Q: The target is a bacterial ATPase, with this sequence: MKINRLQFSIDIKAGKTEIWQALWNERSYRDWAGVFLDGSYAITDDWKEGSKVLFLSPDQNGIYSIIKKHIPNKIMMFEHQGNVVKGKEQPIDDETKKWSGTTELYTLTEGTGYNILTVDIDVLDEHLHFMKNTFPKALERIKNNCR

The starting minibinder is: SSRFAGMNARQLYREAVKLINQLLRITPPGETEIIEFLRRLRRAMRAGTADREEVEAYQNTVDFHAYKYRNAPREMRKLLRELNDTVELLVERV

Predicted complex (target, then binder):
Amino acid sequence: MKINRLQFSIDIKAGKTEIWQALWNERSYRDWAGVFLDGSYAITDDWKEGSKVLFLSPDQNGIYSIIKKHIPNKIMMFEHQGNVVKGKEQPIDDETKKWSGTTELYTLTEGTGYNILTVDIDVLDEHLHFMKNTFPKALERIKNNCR
Amino acid sequence: SSRFAGMNARQLYREAVKLINQLLRITPPGETEIIEFLRRLRRAMRAGTADREEVEAYQNTVDFHAYKYRNAPREMRKLLRELNDTVELLVERV
Repeated sequence: MKINRLQFSIDIKAGKTEIWQALWNERSYRDWAGVFLDGSYAITDDWKEGSKVLFLSPDQNGIYSIIKKHIPNKIMMFEHQGNVVKGKEQPIDDETKKWSGTTELYTLTEGTGYNILTVDIDVLDEHLHFMKNTFPKALERIKNNCR
Repeated sequence: SSRFAGMNARQLYREAVKLINQLLRITPPGETEIIEFLRRLRRAMRAGTADREEVEAYQNTVDFHAYKYRNAPREMRKLLRELNDTVELLVERV
């Protein structure tokens, strides 16, 4: 099993606050995350560093992660921990250890007349083709939600 | 990529059918979308007449299901990964 780091970016003519809202607001998140899997949503008490986030499909299966870094309007970094099965966080077993600790990083930087959203994500070999084809579509959805 | 790499297209079609049969046995019956897709793919693999565009479309759908079920039990994840490998190789050999 091999982990690959991919990078995606998109230029968005919108303010940093608008882009951050398009990323993490509940309705907007469901829209762009749904590009990967229809009905995707996130559960967290807040979006602060150290907080847990559950990234779930409608069947309440998914993953739980820790927010390792959050600078509003600039940086959001998740460290993925383990599986969620029917709403229940699972132990980090030997299979889970193969990918636990992978990261997903969203960075917002300034360009001339626009902002640049960059995503750096660890992807398992078996999902590489899917992520390369799908992440750009999700980024377009985020851009479109910023109007 | 590993155990399928030396197979020709006809061998890959047969392997895909075997993997699909195993997937159908373990997939919960309420998972109707993947079950319907697996039956459709099995018919295509048995026929062995899909052109490259058709096999590429199947590859994209297998990719989607492999991602959707990435948190399923180990056996299902393994079978979907292997099915993905066989269809990926078929794209190259059709």

A: Every structure and every effect on binding discussed here is computed, not measured.

Q: Does R81→K in the binder make it stickier to the target?

A: No, it is predicted to be about equally sticky. In the binder's fourth helix, R81 rests against target E126 and forms a salt bridge with it. Lysine keeps the packing without the bridge, suggesting that the bridge adds little. The starting design remains the reference, the best design so far, on which each mutation is made.

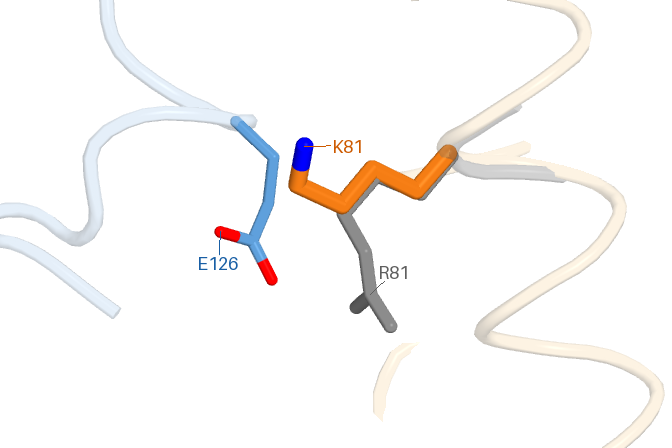
R81→K beside target E126, with the old side chain gray, the new one orange and the target blue. In every panel, a dashed line is a polar contact in that particular model; the description keeps to bonds found in a majority of the models.

Q: Is Q59→L a downgrade from the reference?

A: Yes, a predicted downgrade. Q59, in the binder's third helix, lies against target H129. With leucine, the binder has no reliable placement, so there are no new contacts to explain the loss.

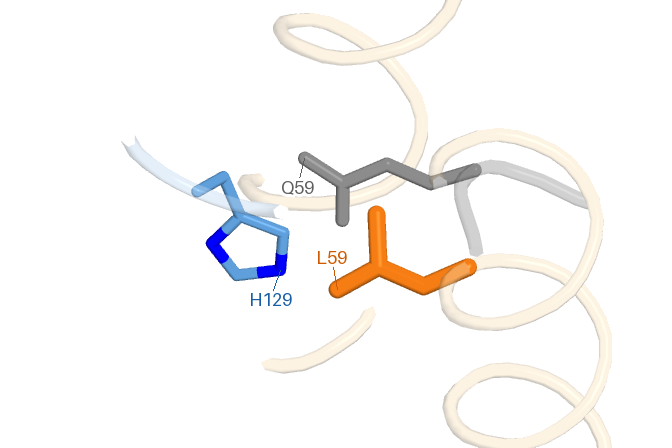
Q59→L with target H129.

Q: Would you expect Y67→F to destabilise the complex?

A: Yes, it is likely destabilised. Y67, also in the third helix, presses against the target's hydrophobic F130 and M131. Phenylalanine removes only the hydroxyl, yet the binding arrangement becomes uncertain. The contacts don't show why.

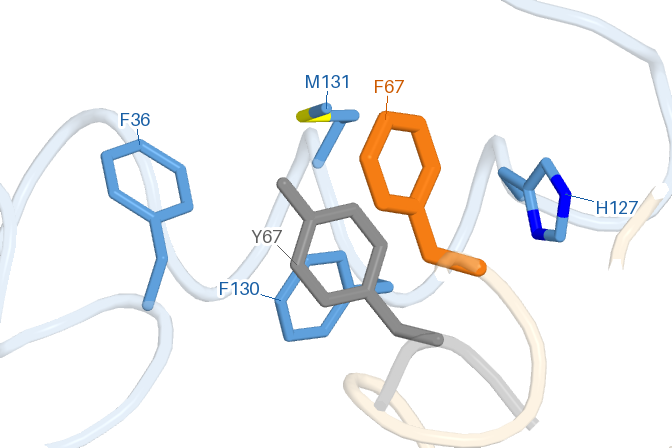
Y67→F with target F36, H127, F130 and M131.

Q: Does K68→Q improve affinity?

A: No, predicted affinity drops. Binder K68 leans on target L37, and the glutamine variant cannot be positioned with confidence. Lysine's longer hydrocarbon stretch or its positive charge may matter here.

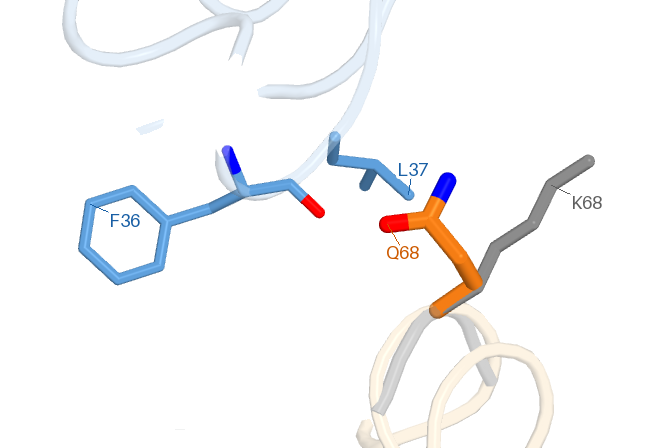
K68→Q laid onto the earlier design's pose, with target F36 and L37.

Q: Does Q59→N make the binder stickier?

A: No, it is modelled as less sticky. Asparagine keeps the amide but is a carbon shorter, and no dependable pose emerges. Since leucine also fares worse, meeting target H129 may take both glutamine's reach and its polarity.

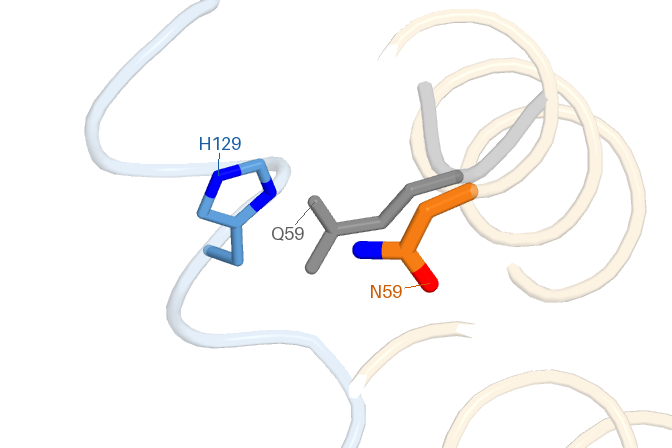
Q59→N overlaid on the earlier design's pose, with target H129.

Q: Should Y67→R be considered a downgrade?

A: Yes, a computed downgrade. The ring against target F130 and M131 gives way to a flexible, charged chain, and it becomes unclear where the binder sits. That greasy patch is plausibly a poor home for a charge. The reference is still the starting design.

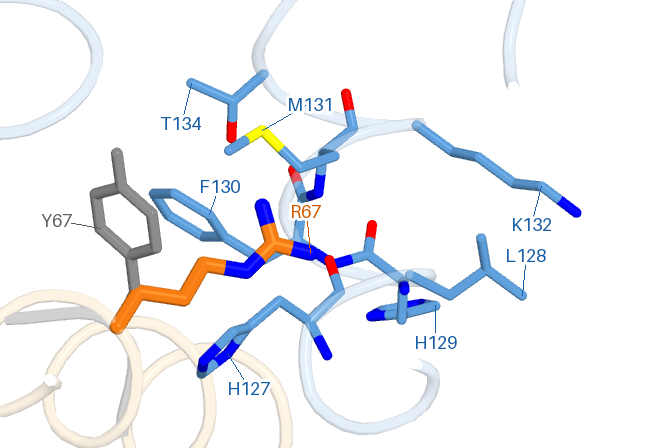
Y67→R laid onto the earlier design's pose, with target residues including H127, F130 and M131.

Q: Would you expect N84→Q to destabilise the complex?

A: No, it is predicted to be greatly stabilised. N84, in the binder's fourth helix, only grazes target E126, whereas glutamine hydrogen-bonds to that residue's backbone. The extra carbon apparently brings the amide within bonding range. This variant becomes the reference.

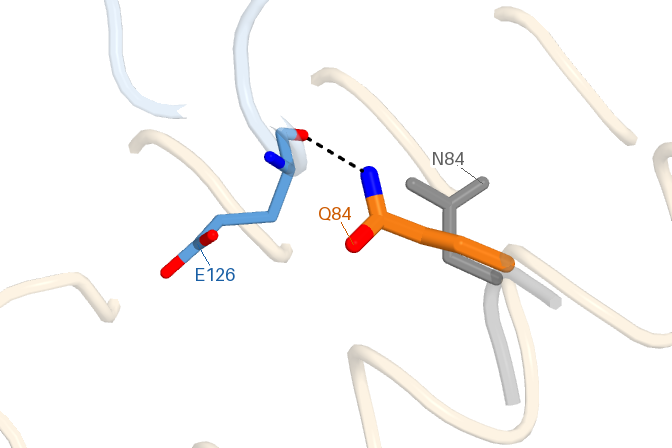
N84→Q with target E126.

Q: The next step is A5→R. Is that stickier?

A: No, about equally sticky in the prediction. Position 5 lies in a binder loop, where neither alanine nor arginine keeps any lasting contact with the target. The mutation is not carried forward.

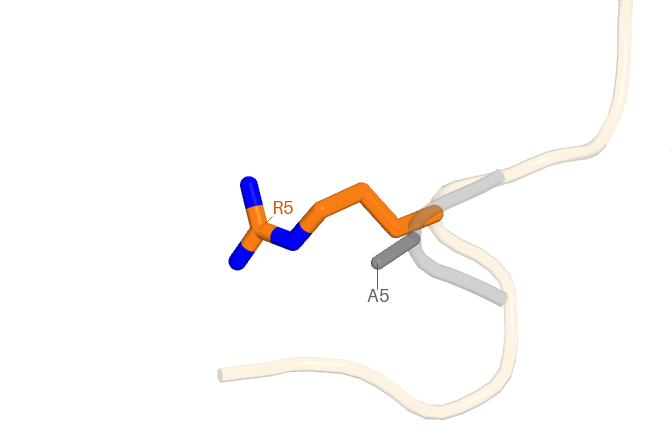
A5→R, with no target residue near enough to draw.

Q: Is R74→K a downgrade?

A: No, it is modelled as essentially a lateral move. In the reference, R74 in the fourth helix forms a salt bridge with target E95. Lysine preserves the bridge and also packs against E95, so either positive side chain seems to serve. R74 stays.

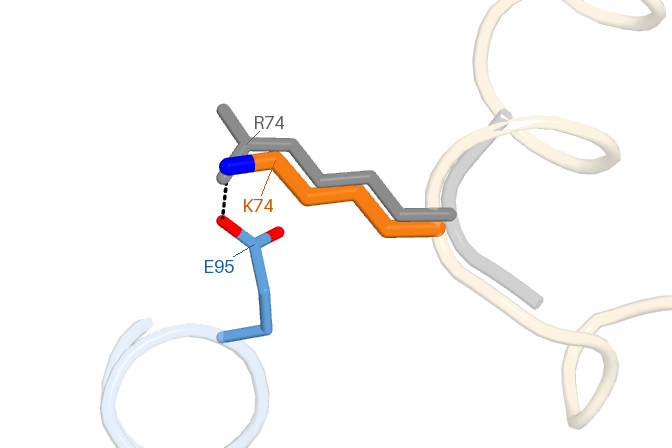
R74→K with target E95.

Q: Would R81→P destabilise the complex?

A: Yes, that is the expectation. In the current reference, R81 pairs its charge with target D125 and E126 and packs against the latter. Proline scarcely reaches E126. It also lacks the backbone hydrogen that a helix relies on, so lost packing and helix strain could both contribute.

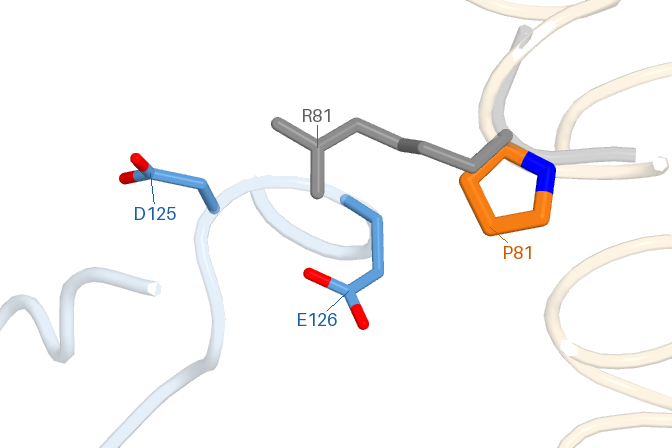
R81→P with target D125 and E126.

Q: Does Q84→H improve affinity?

A: No, predicted affinity drops sharply. Histidine lies against target E126 but loses the hydrogen bond to its backbone, and binder Y67 loses contact with target H127. Taken with the asparagine result, this suggests that position 84 needs a precisely placed hydrogen bond, which a stiff ring or a short amide fails to supply. Q84 stays.

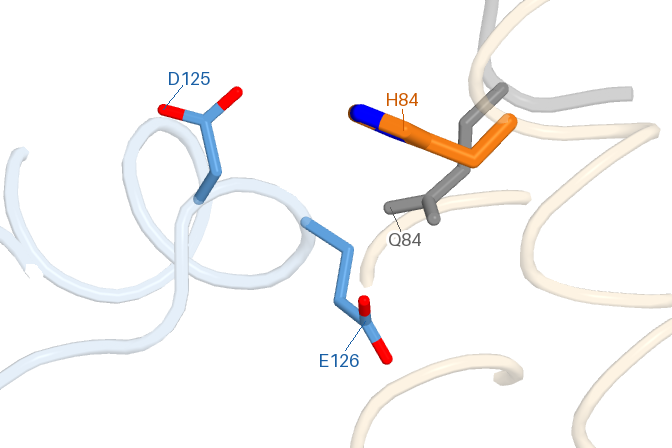
Q84→H with target D125 and E126.

Q: Does N71→V make the binder stickier?

A: Yes, it is predicted to be stickier. N71, in the loop after the binder's third helix, hydrogen-bonds to target N83 and the backbone of target G62. Valine instead nestles against target N61 and N83. Polar groups must shed water to bond with each other, so the old bonds may be worth less than compact packing. V71 joins Q84 in the reference.

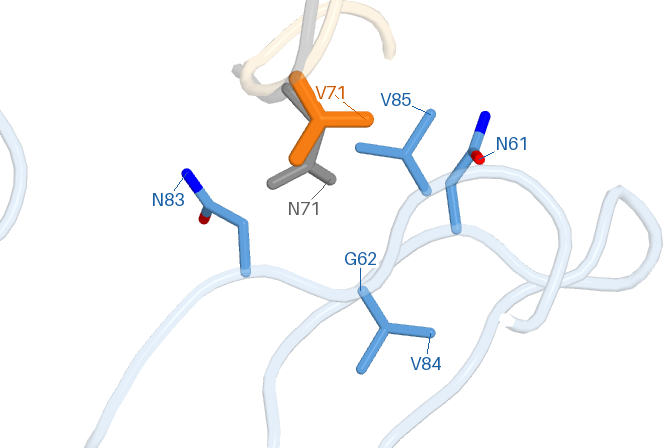
N71→V with target N61, G62, N83, V84 and V85.

Q: Should R81→I count as a downgrade?

A: No, it is a predicted upgrade. Isoleucine gives up arginine's salt bridge to target D125 but still packs against E126. Elsewhere, binder Y67 trades target L37 for F36, binder R70 meets target H127, and binder V71 reaches target G62, while binder R74 loses its bridge to target E95. The gain may come from this wider resettling of the interface. I81 enters the reference.

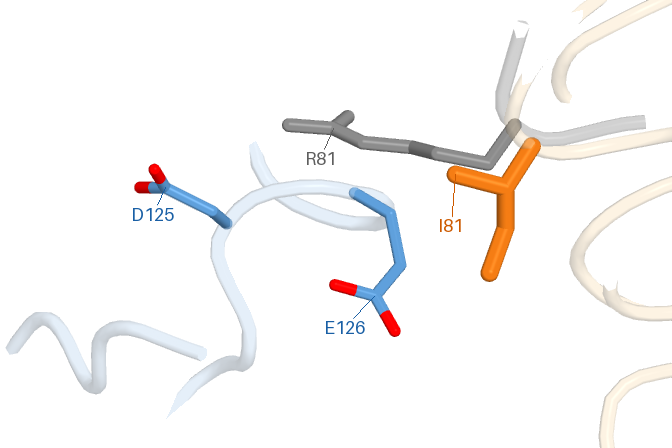
R81→I with target D125 and E126.

Q: On this reference, would you expect Y67→F to destabilise the complex?

A: No, computed stability stays about the same. Phenylalanine holds on to target H127, F130 and M131, losing only F36. The same mutation harms the starting design, so the changes adopted since may make the interface more tolerant. Y67 is retained.

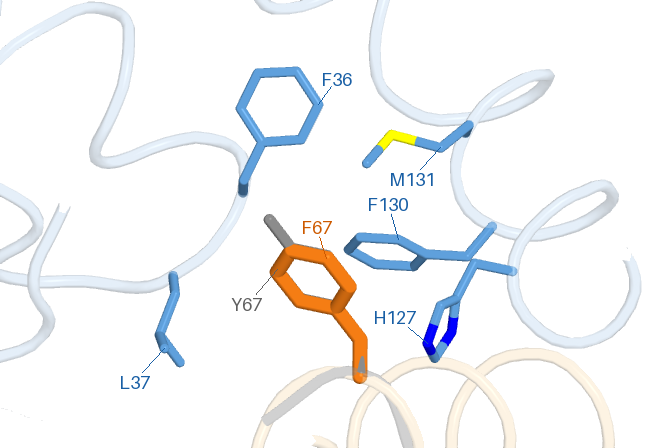
Y67→F with target F36, L37, H127, F130 and M131.

Q: Does K68→R improve affinity?

A: No, predicted affinity is steady. Arginine rests on target L37 as lysine does, though binder R70 slips away from target H127. Given the earlier loss with glutamine, a long, positive side chain seems to suit this spot. K68 stays.

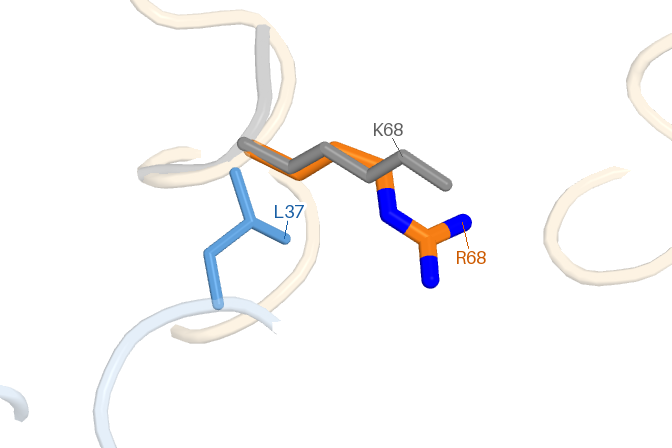
K68→R with target L37.

Q: Which design is best overall?

A: The one carrying N84→Q, N71→V and R81→I. It is predicted to bind far better than the start, and its interface is modelled with confidence. Its sequence is: SSRFAGMNARQLYREAVKLINQLLRITPPGETEIIEFLRRLRRAMRAGTADREEVEAYQNTVDFHAYKYRVAPREMRKLLIELQDTVELLVERV

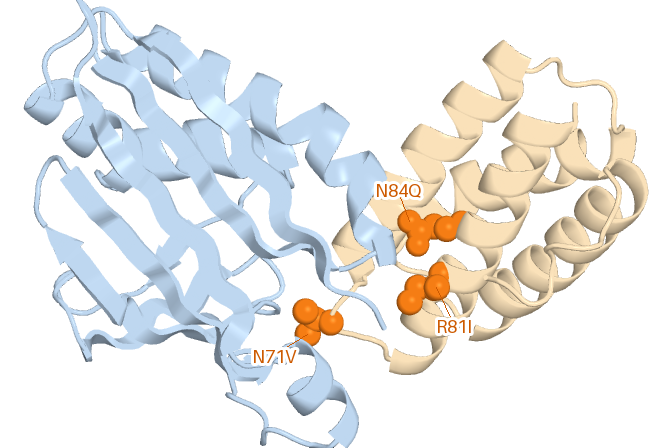
The final complex, with the target pale blue, the binder pale orange and the side chains changed by N71→V, R81→I and N84→Q as orange spheres.

Q: What does this target want from a binder?

A: The predictions favor an aromatic core on the third helix, with binder F64 against target L37 and F130, and binder Y67 against target F36, H127, F130 and M131. Alongside it, binder Q59 and D63 meet target H129, the aspartate through a hydrogen bond, and a long, positive side chain at 68 covers target L37. Binder R70 and A72 touch target H127 and V85 respectively, and binder R77 forms a salt bridge with target E126. No step tests positions 63, 64, 70, 72 or 77.

The largest predicted gain comes from glutamine at 84, which reaches the backbone of target E126. Branched hydrophobic side chains are favored at 71 and 81, even at the cost of polar contacts.

The predictions argue against asparagine or histidine at 84 and proline at 81. At least in the starting design, they also disfavor leucine or asparagine at 59, arginine at 67 and glutamine at 68. Phenylalanine at 67 is tolerated only in the improved design, and brings no gain there.